The target is a cation transporter from Desulforhabdus, possibly just one domain of it.

Target sequence: MGSSTSTIIDDLMCLAPHTEIAHHIPGRVRIKVLPSGYEMALDMDTDELIRCIPGITRIKVNPASRSLVIEYDQERLPYELWEKLRYLKGKPELEMEIRSRLQNVCA

Starting antibody Fv, each chain numbered sequentially: VH: QVQLKQSGPGLVAPSQSLSITCTVSGFSRTDPGVSWVRQPPGKGLEWLGVILRRGSTKYNSALKSRLTISKDNSKSQVFLKMNSLQSEDTARYYCASGVSFNKGLDYWGQGTSVTVSA VL: DVLMTQSPLSLPVSLGDQASISCRSSQSLLTFLGINLLEWYLQKPGQSPKLLIYKASELASGVPNRFSGSGSGTDFTLKISRVEAEDLGVYYCFQNGEKPFTFGGGTKLEIK

Predicted structure:
Amino acid sequence: MGSSTSTIIDDLMCLAPHTEIAHHIPGRVRIKVLPSGYEMALDMDTDELIRCIPGITRIKVNPASRSLVIEYDQERLPYELWEKLRYLKGKPELEMEIRSRLQNVCA
Amino acid sequence: QVQLKQSGPGLVAPSQSLSITCTVSGFSRTDPGVSWVRQPPGKGLEWLGVILRRGSTKYNSALKSRLTISKDNSKSQVFLKMNSLQSEDTARYYCASGVSFNKGLDYWGQGTSVTVSA
Amino acid sequence: DVLMTQSPLSLPVSLGDQASISCRSSQSLLTFLGINLLEWYLQKPGQSPKLLIYKASELASGVPNRFSGSGSGTDFTLKISRVEAEDLGVYYCFQNGEKPFTFGGGTKLEIK
Repeated sequence: MGSSTSTIIDDLMCLAPHTEIAHHIPGRVRIKVLPSGYEMALDMDTDELIRCIPGITRIKVNPASRSLVIEYDQERLPYELWEKLRYLKGKPELEMEIRSRLQNVCA
Repeated sequence: QVQLKQSGPGLVAPSQSLSITCTVSGFSRTDPGVSWVRQPPGKGLEWLGVILRRGSTKYNSALKSRLTISKDNSKSQVFLKMNSLQSEDTARYYCASGVSFNKGLDYWGQGTSVTVSA
Repeated sequence: DVLMTQSPLSLPVSLGDQASISCRSSQSLLTFLGINLLEWYLQKPGQSPKLLIYKASELASGVPNRFSGSGSGTDFTLKISRVEAEDLGVYYCFQNGEKPFTFGGGTKLEIK
């Protein structure tokens, strides 16, 4: 219980500092992958993300802008949780908070 | 050191099932999954399917109805099962994996020669 | 399914020659991150396939630098600058960009 979910949360938290939020409205966020994150992003399977992270309802890849559009359930993954990703760089308490909330959503 | 070691039968009667085990060692928690590939005698390579680290499977569309790929993480084993074998399924069957999915299939098992006799 | 077409099917060479093998895909293999998910493998007689190149142009660990890969989108080339006896065998291109993943038909590199 939780082992594959724990692994995907680890992968997401490793990838997150190598992304930028390009556009965000409640329920829908566009995330651009920076070159430093390309290898990690290529290893991720969007079908597994949707299966393992309740609250993510759809992921659409946008090749022209090297970005992902993620649609999500605000009750499970609140808007402000996503906004914390903007300030994640070098903040271990924020990383731990986001990780903990993702673990609770997946529990 | 990463190693993939295969076991399973070499001679199979028509209409029966094939079961091959791939035992994986030396990978860290970041292994990308295990693919299966076969090669009929004197012919090219054919990708059969993959099981990803988290258990998701994808299959060759022509063989999908007869294939099952599964794993037992506690034993570090991946299994290929194929039903309803016919003579055209005679081939060498390989398991293969890599450090990450986008860096190719670095590690290959020794292959299992499967002959389906009439 | 993505069709992978290799040419030539057989490439006779003398040792020391340059060799060039082409692979074409029926769909672009260029990802949204600007990376081509195209690999090259060599299978020597009686052996398992061995990875040579991934991402169209990246040399796998332990592969001599006389091997190089190039191309993008749908057209890819493997080159060997100076063929050695250990390079003889069958070369396969492989796409892992769109499921089901597919191999090319192979190119046999053999002595004239």

All structures and binding effects here, however plausible, are computed rather than measured.

## Design 1: heavy K58→N

In the starting antibody, our first reference, heavy K58 forms a salt bridge with target D47. What happens with asparagine there?

Result: Predicted binding is about the same, and the reference stands. N58 makes no lasting contact, while heavy S56 gains a hydrogen bond to target E48. The salt bridge appears dispensable.

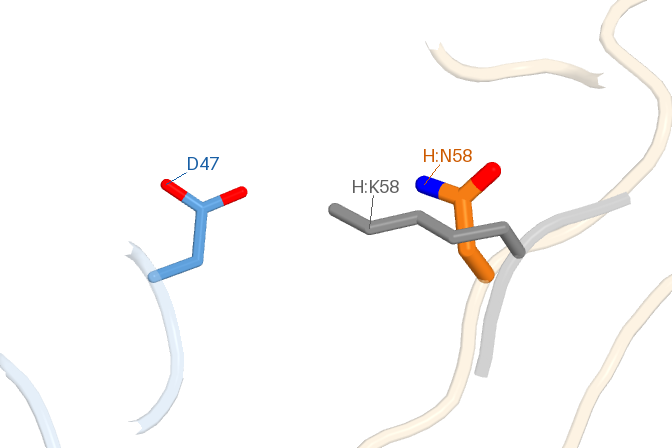
Heavy K58→N near target D47, with the old side chain gray, the new one orange and target residues blue. Dashes in these pictures mark polar contacts in a single prediction; the text follows the consensus of the predictions, so the two can differ.

## Design 2: light I35→Y

Light I35 rests against target L42. How does tyrosine compare?

Result: Predicted binding is much weaker, so I35 stays. No reliable binding mode emerges; the ring may be too bulky for this hydrophobic contact.

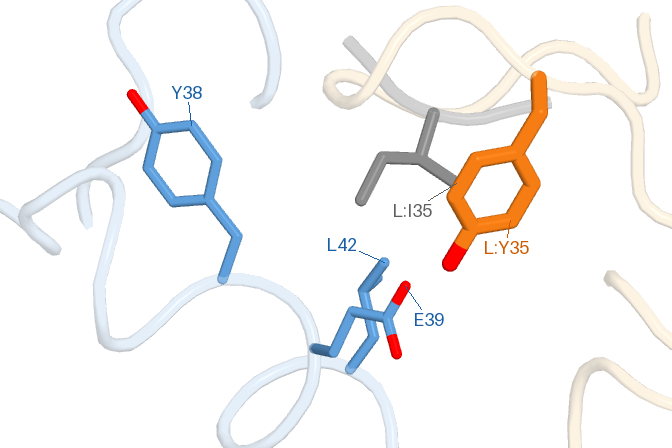
Light I35→Y beside target Y38, E39 and L42.

## Design 3: heavy R53→G and R54→N, light F32→L

Both arginines pair with target D11, and R54 also pairs with E48 and touches S4, T7 and I8. Light F32 lies against target V33, V61, P63 and R66 to L68. What do these smaller residues do?

Result: The design comes out far behind in the prediction and is dropped. Its placement is uncertain. Losing either the salt bridges or the aromatic ring could be responsible.

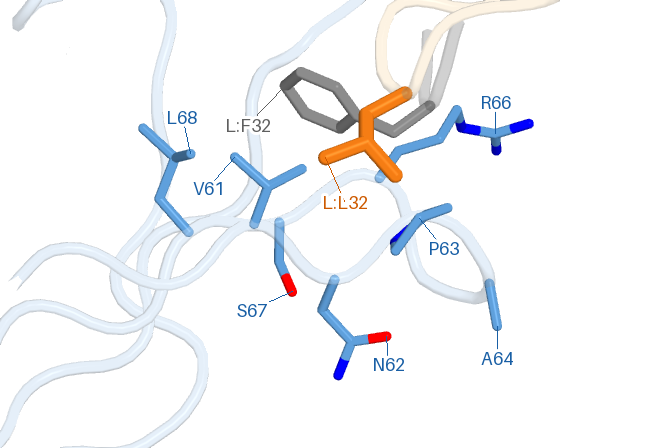
Light F32→L, overlaid on the reference pose, with target V61, P63, R66 and L68.

## Design 4: heavy S100→L

Heavy S100 only grazes target D43. What is the effect of leucine?

Result: The mutation is predicted to impair binding and is not kept. No dependable complex is modelled, but a larger, nonpolar side chain may fit poorly near this acidic surface.

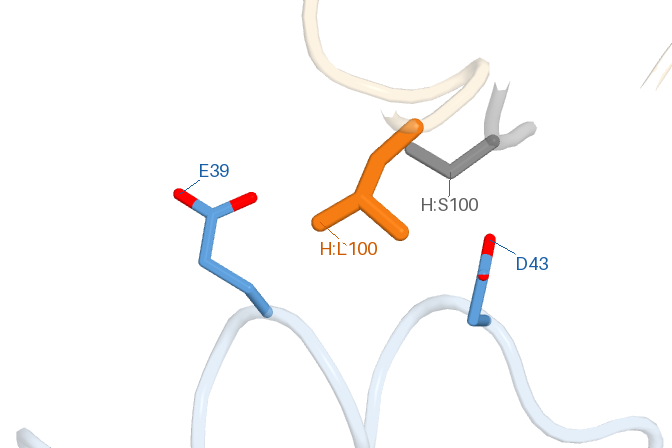
Heavy S100→L near target E39 and D43.

## Design 5: heavy L52→T, light F32→W

Heavy L52 lies against target D45 and E48, and light F32 covers the patch around target V61 and P63. How do threonine and tryptophan fare?

Result: Predicted binding is much stronger, making this the new reference. T52 hydrogen-bonds to target E48, and W32 covers the same patch as before. Heavy R54 gains contacts with target D43 and M44, while light L33 leaves target V33. A hydroxyl plausibly suits the acid, and a broader ring the patch, but their contributions cannot be separated.

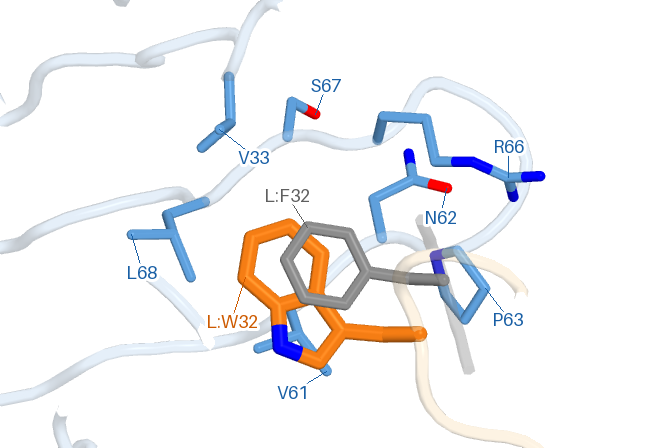
Light F32→W with target V33, V61, P63, R66 and L68.

## Design 6: heavy S56→R, light W32→D and K99→R

Heavy S56 hydrogen-bonds to target E48 and R51, light W32 sits on the V61 patch, and light K99 pairs with target D45. What follows from these three mutations?

Result: They are predicted to be strongly deleterious and are discarded. The pose is unresolved. Aspartate on a largely nonpolar patch is one suspect, as is arginine near target R51.

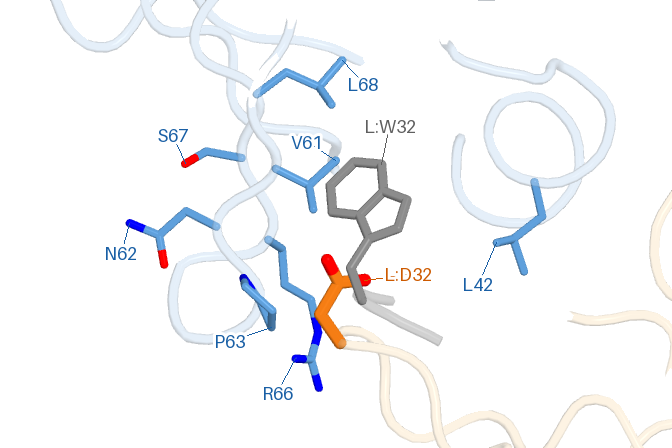
Light W32→D, overlaid on the reference pose, with target V61, P63, R66 and L68.

## Design 7: heavy R54→Y

Heavy R54 forms salt bridges with target D11, D43 and E48 and lies against T7, I8 and M44. What does tyrosine do here?

Result: It is predicted to improve binding, and the design becomes the reference. Y54 keeps the packing, hydrogen-bonds to target D11 and makes backbone hydrogen bonds with S4 and R51. Heavy N102 also gains a hydrogen bond to target D43. The ring probably suits I8 and M44 while its hydroxyl satisfies the acid.

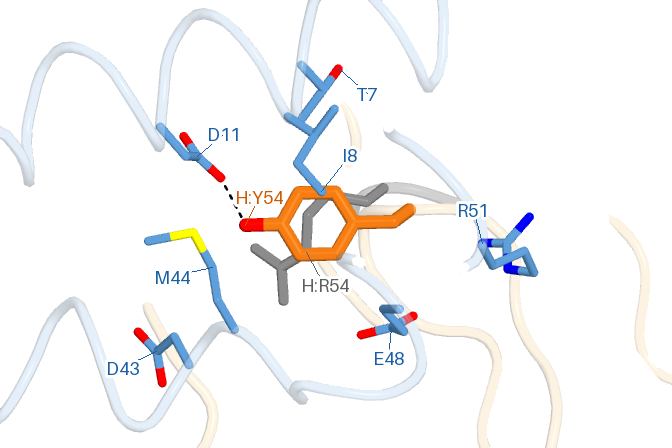
Heavy R54→Y among target T7, I8, D11, M44 and E48.

## Design 8: heavy T52→R

Heavy T52 touches and hydrogen-bonds to target E48, in an acidic neighborhood. How does arginine compare?

Result: Predicted binding is far weaker, so T52 remains. Yet R52 forms salt bridges with target D45 and E48 and a hydrogen bond to the D43 backbone. These contacts do not explain the loss; crowding or the cost of burying charge might.

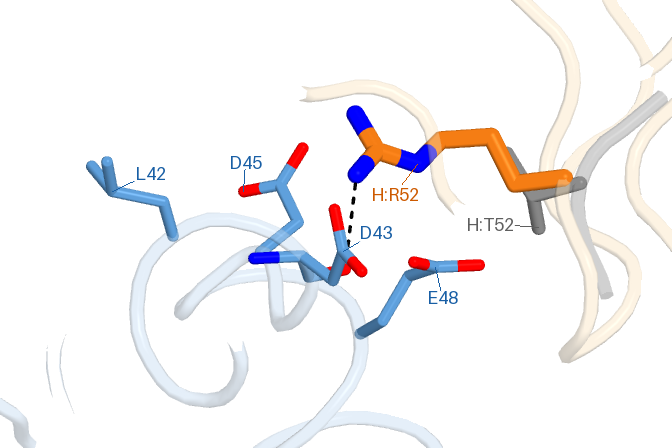
Heavy T52→R with target D43, D45 and E48.

## Design 9: heavy K58→Y

In the current reference, heavy K58 has no lasting target contact. Does tyrosine make a difference?

Result: The mutation is predicted to be neutral and is not adopted. Y58 hydrogen-bonds to target D45, and heavy S56 to target R51. As in design 1, this position seems tolerant.

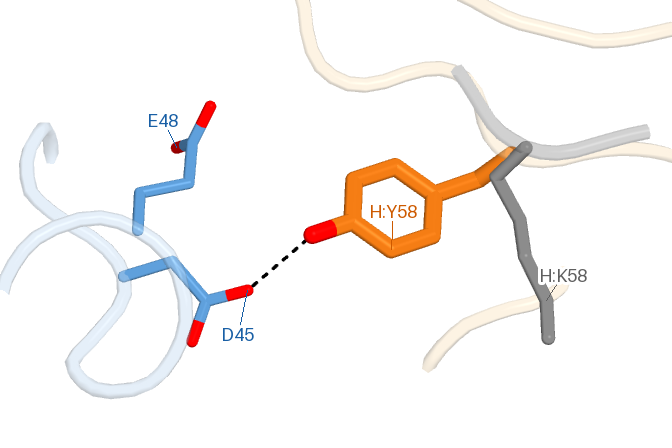
Heavy K58→Y near target D45 and E48.

## Design 10: heavy D31→N

Heavy D31 just brushes target T7. What happens when an amide replaces the acid?

Result: The design comes out level in the prediction, leaving the reference unchanged. N31 hydrogen-bonds to T7, perhaps gaining little over bonding to water.

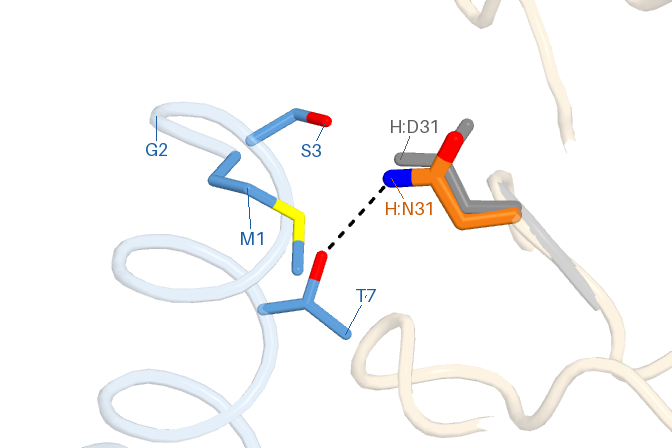
Heavy D31→N near target M1, G2, S3 and T7.

## Design 11: heavy R53→Y

Heavy R53 rests on target T7 and forms a salt bridge with D11. How does tyrosine fare at this position?

Result: It is predicted to impair binding severely, and R53 is retained. No trustworthy pose is found. Design 3 also lacked this arginine, suggesting that its pairing with D11 matters.

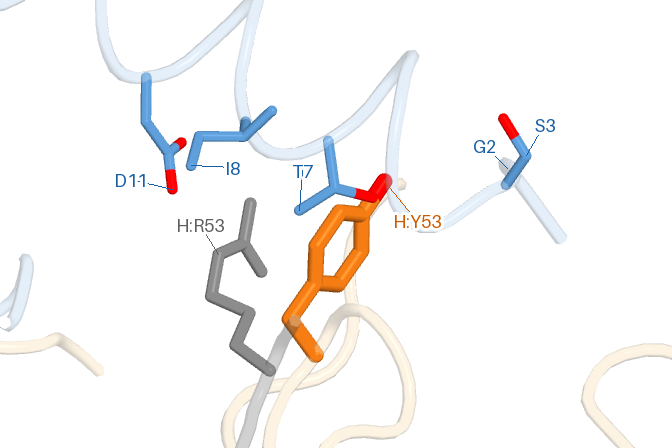
Heavy R53→Y, overlaid on the reference pose, with target T7, I8 and D11.

## Design 12: heavy D31→S and T52→L, light W32→F

Heavy D31 grazes target T7, heavy T52 bonds to target E48, and light W32 covers the V61 patch, with a backbone hydrogen bond to target R66. What comes of serine alongside two starting residues?

Result: Predicted binding is weaker, and the reference holds. S31 has no lasting contact, L52 loses the side-chain hydrogen bond, and F32 keeps the same partners. Heavy Y54 leaves target M44, though new backbone bonds to E48 appear. This agrees with design 5, again without isolating a mutation.

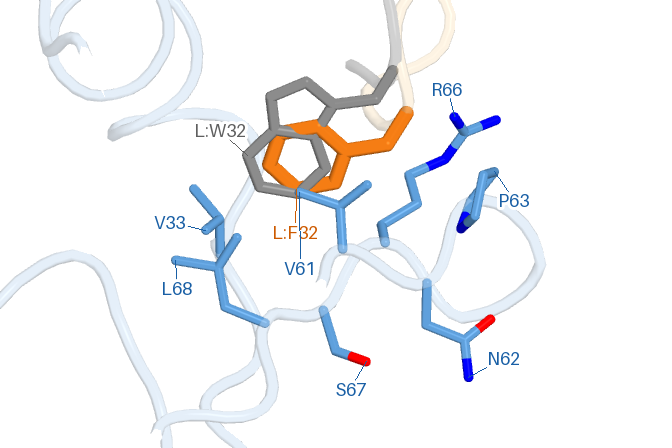
Light W32→F with target V61, P63, R66 and L68.

## Design 13: heavy D31→N, light L33→V

Heavy D31 lightly touches target T7, and light L33 sits against target Y38, L42 and R66. What do these conservative mutations do?

Result: Predicted binding barely changes, so neither is kept. N31 again bonds to T7, while V33 in the light chain retains leucine's partners and adds a backbone hydrogen bond with R66. Since D31→N alone is neutral, valine seems an adequate substitute.

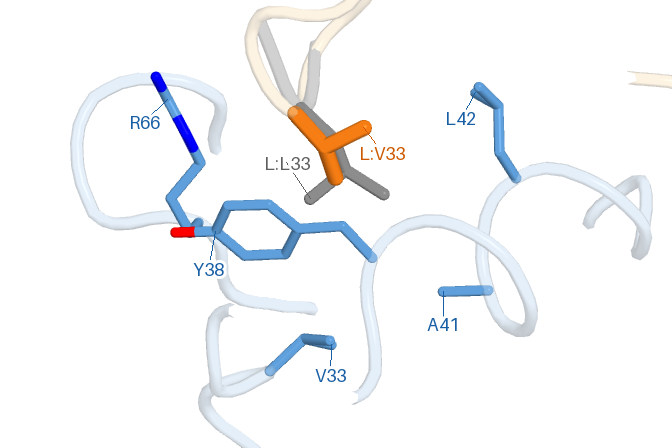
Light L33→V with target Y38, A41, L42 and R66.

## Design 14: heavy F101→S and N102→K, light L33→E

Heavy F101 skims target D43, heavy N102 hydrogen-bonds to D43 and the E39 backbone, and light L33 meets target Y38, L42 and R66. How does this more polar set fare?

Result: It falls far behind in the prediction and is set aside. Its binding mode is unclear. Glutamate against Y38 and L42 is a plausible cause, though either heavy mutation could contribute.

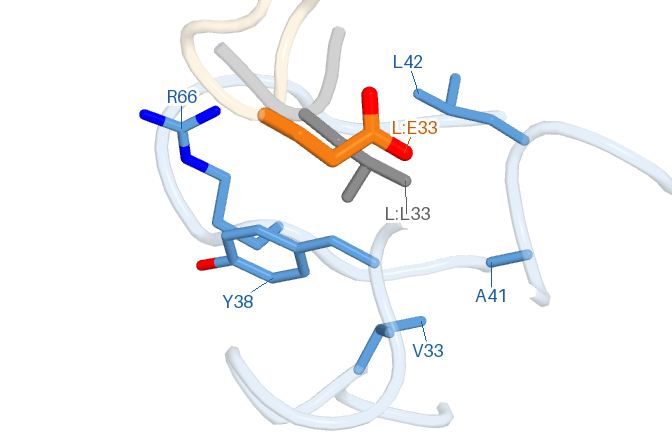
Light L33→E, overlaid on the reference pose, with target Y38, L42 and R66.

## Design 15: heavy G33→N, K58→Y and N102→M

Heavy G33 and K58 have no lasting target contacts, while heavy N102 bonds to target E39 and D43. What does this combination do?

Result: It comes out ahead in the prediction and becomes the reference. N33 stays clear of the target, Y58 bonds to target D45, and M102 lies against target E39 and L42. Light L33 regains target V33. K58→Y alone is neutral, so methionine's nonpolar contact is a likely contributor, but an indirect effect of N33 cannot be excluded.

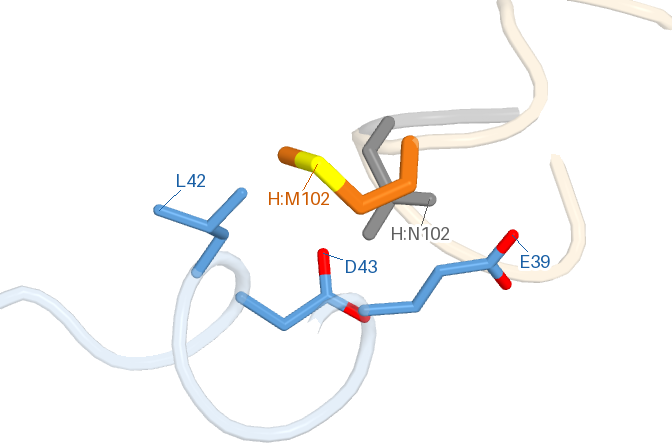
Heavy N102→M with target E39, L42 and D43.

## The final design

Design 15 is best overall, with much stronger predicted binding than the start and a confidently modelled interface. It carries heavy G33→N, L52→T, R54→Y, K58→Y and N102→M, plus light F32→W.

Final sequence: VH: QVQLKQSGPGLVAPSQSLSITCTVSGFSRTDPNVSWVRQPPGKGLEWLGVITRYGSTYYNSALKSRLTISKDNSKSQVFLKMNSLQSEDTARYYCASGVSFMKGLDYWGQGTSVTVSA VL: DVLMTQSPLSLPVSLGDQASISCRSSQSLLTWLGINLLEWYLQKPGQSPKLLIYKASELASGVPNRFSGSGSGTDFTLKISRVEAEDLGVYYCFQNGEKPFTFGGGTKLEIK

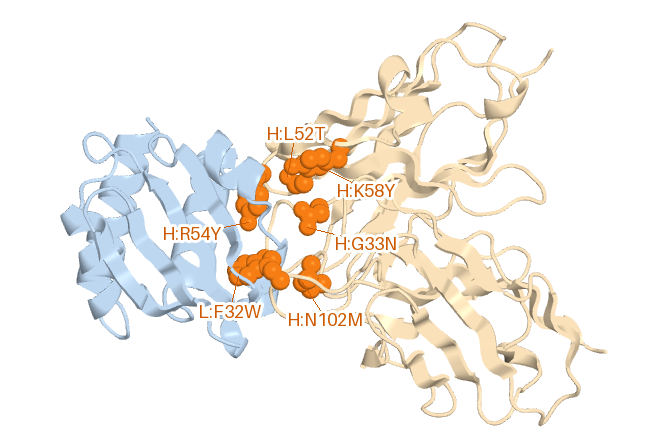
The final complex, with the target pale blue, the antibody pale orange and side chains that differ from the start as orange spheres.

## What this target wants

On the light chain, the predictions favor a large aromatic at 32 against target V61, P63 and R66 to L68, with aliphatic residues at 33 and 35 against target Y38 and L42. Methionine at heavy 102 may extend that nonpolar contact.

On the heavy chain, they favor arginine at 53 for target D11, tyrosine at 54 between target I8, D11 and M44, and probably a small hydroxyl-bearing residue at 52 for target E48. Heavy 31 and 58 appear tolerant.

They disfavor tyrosine at light 35 or heavy 53, leucine at heavy 100 and, less certainly, acids at light 32 and 33. Although the target surface is acidic, more positive charge is no guarantee: arginine at heavy 52 adds salt bridges yet is predicted to bind far more weakly.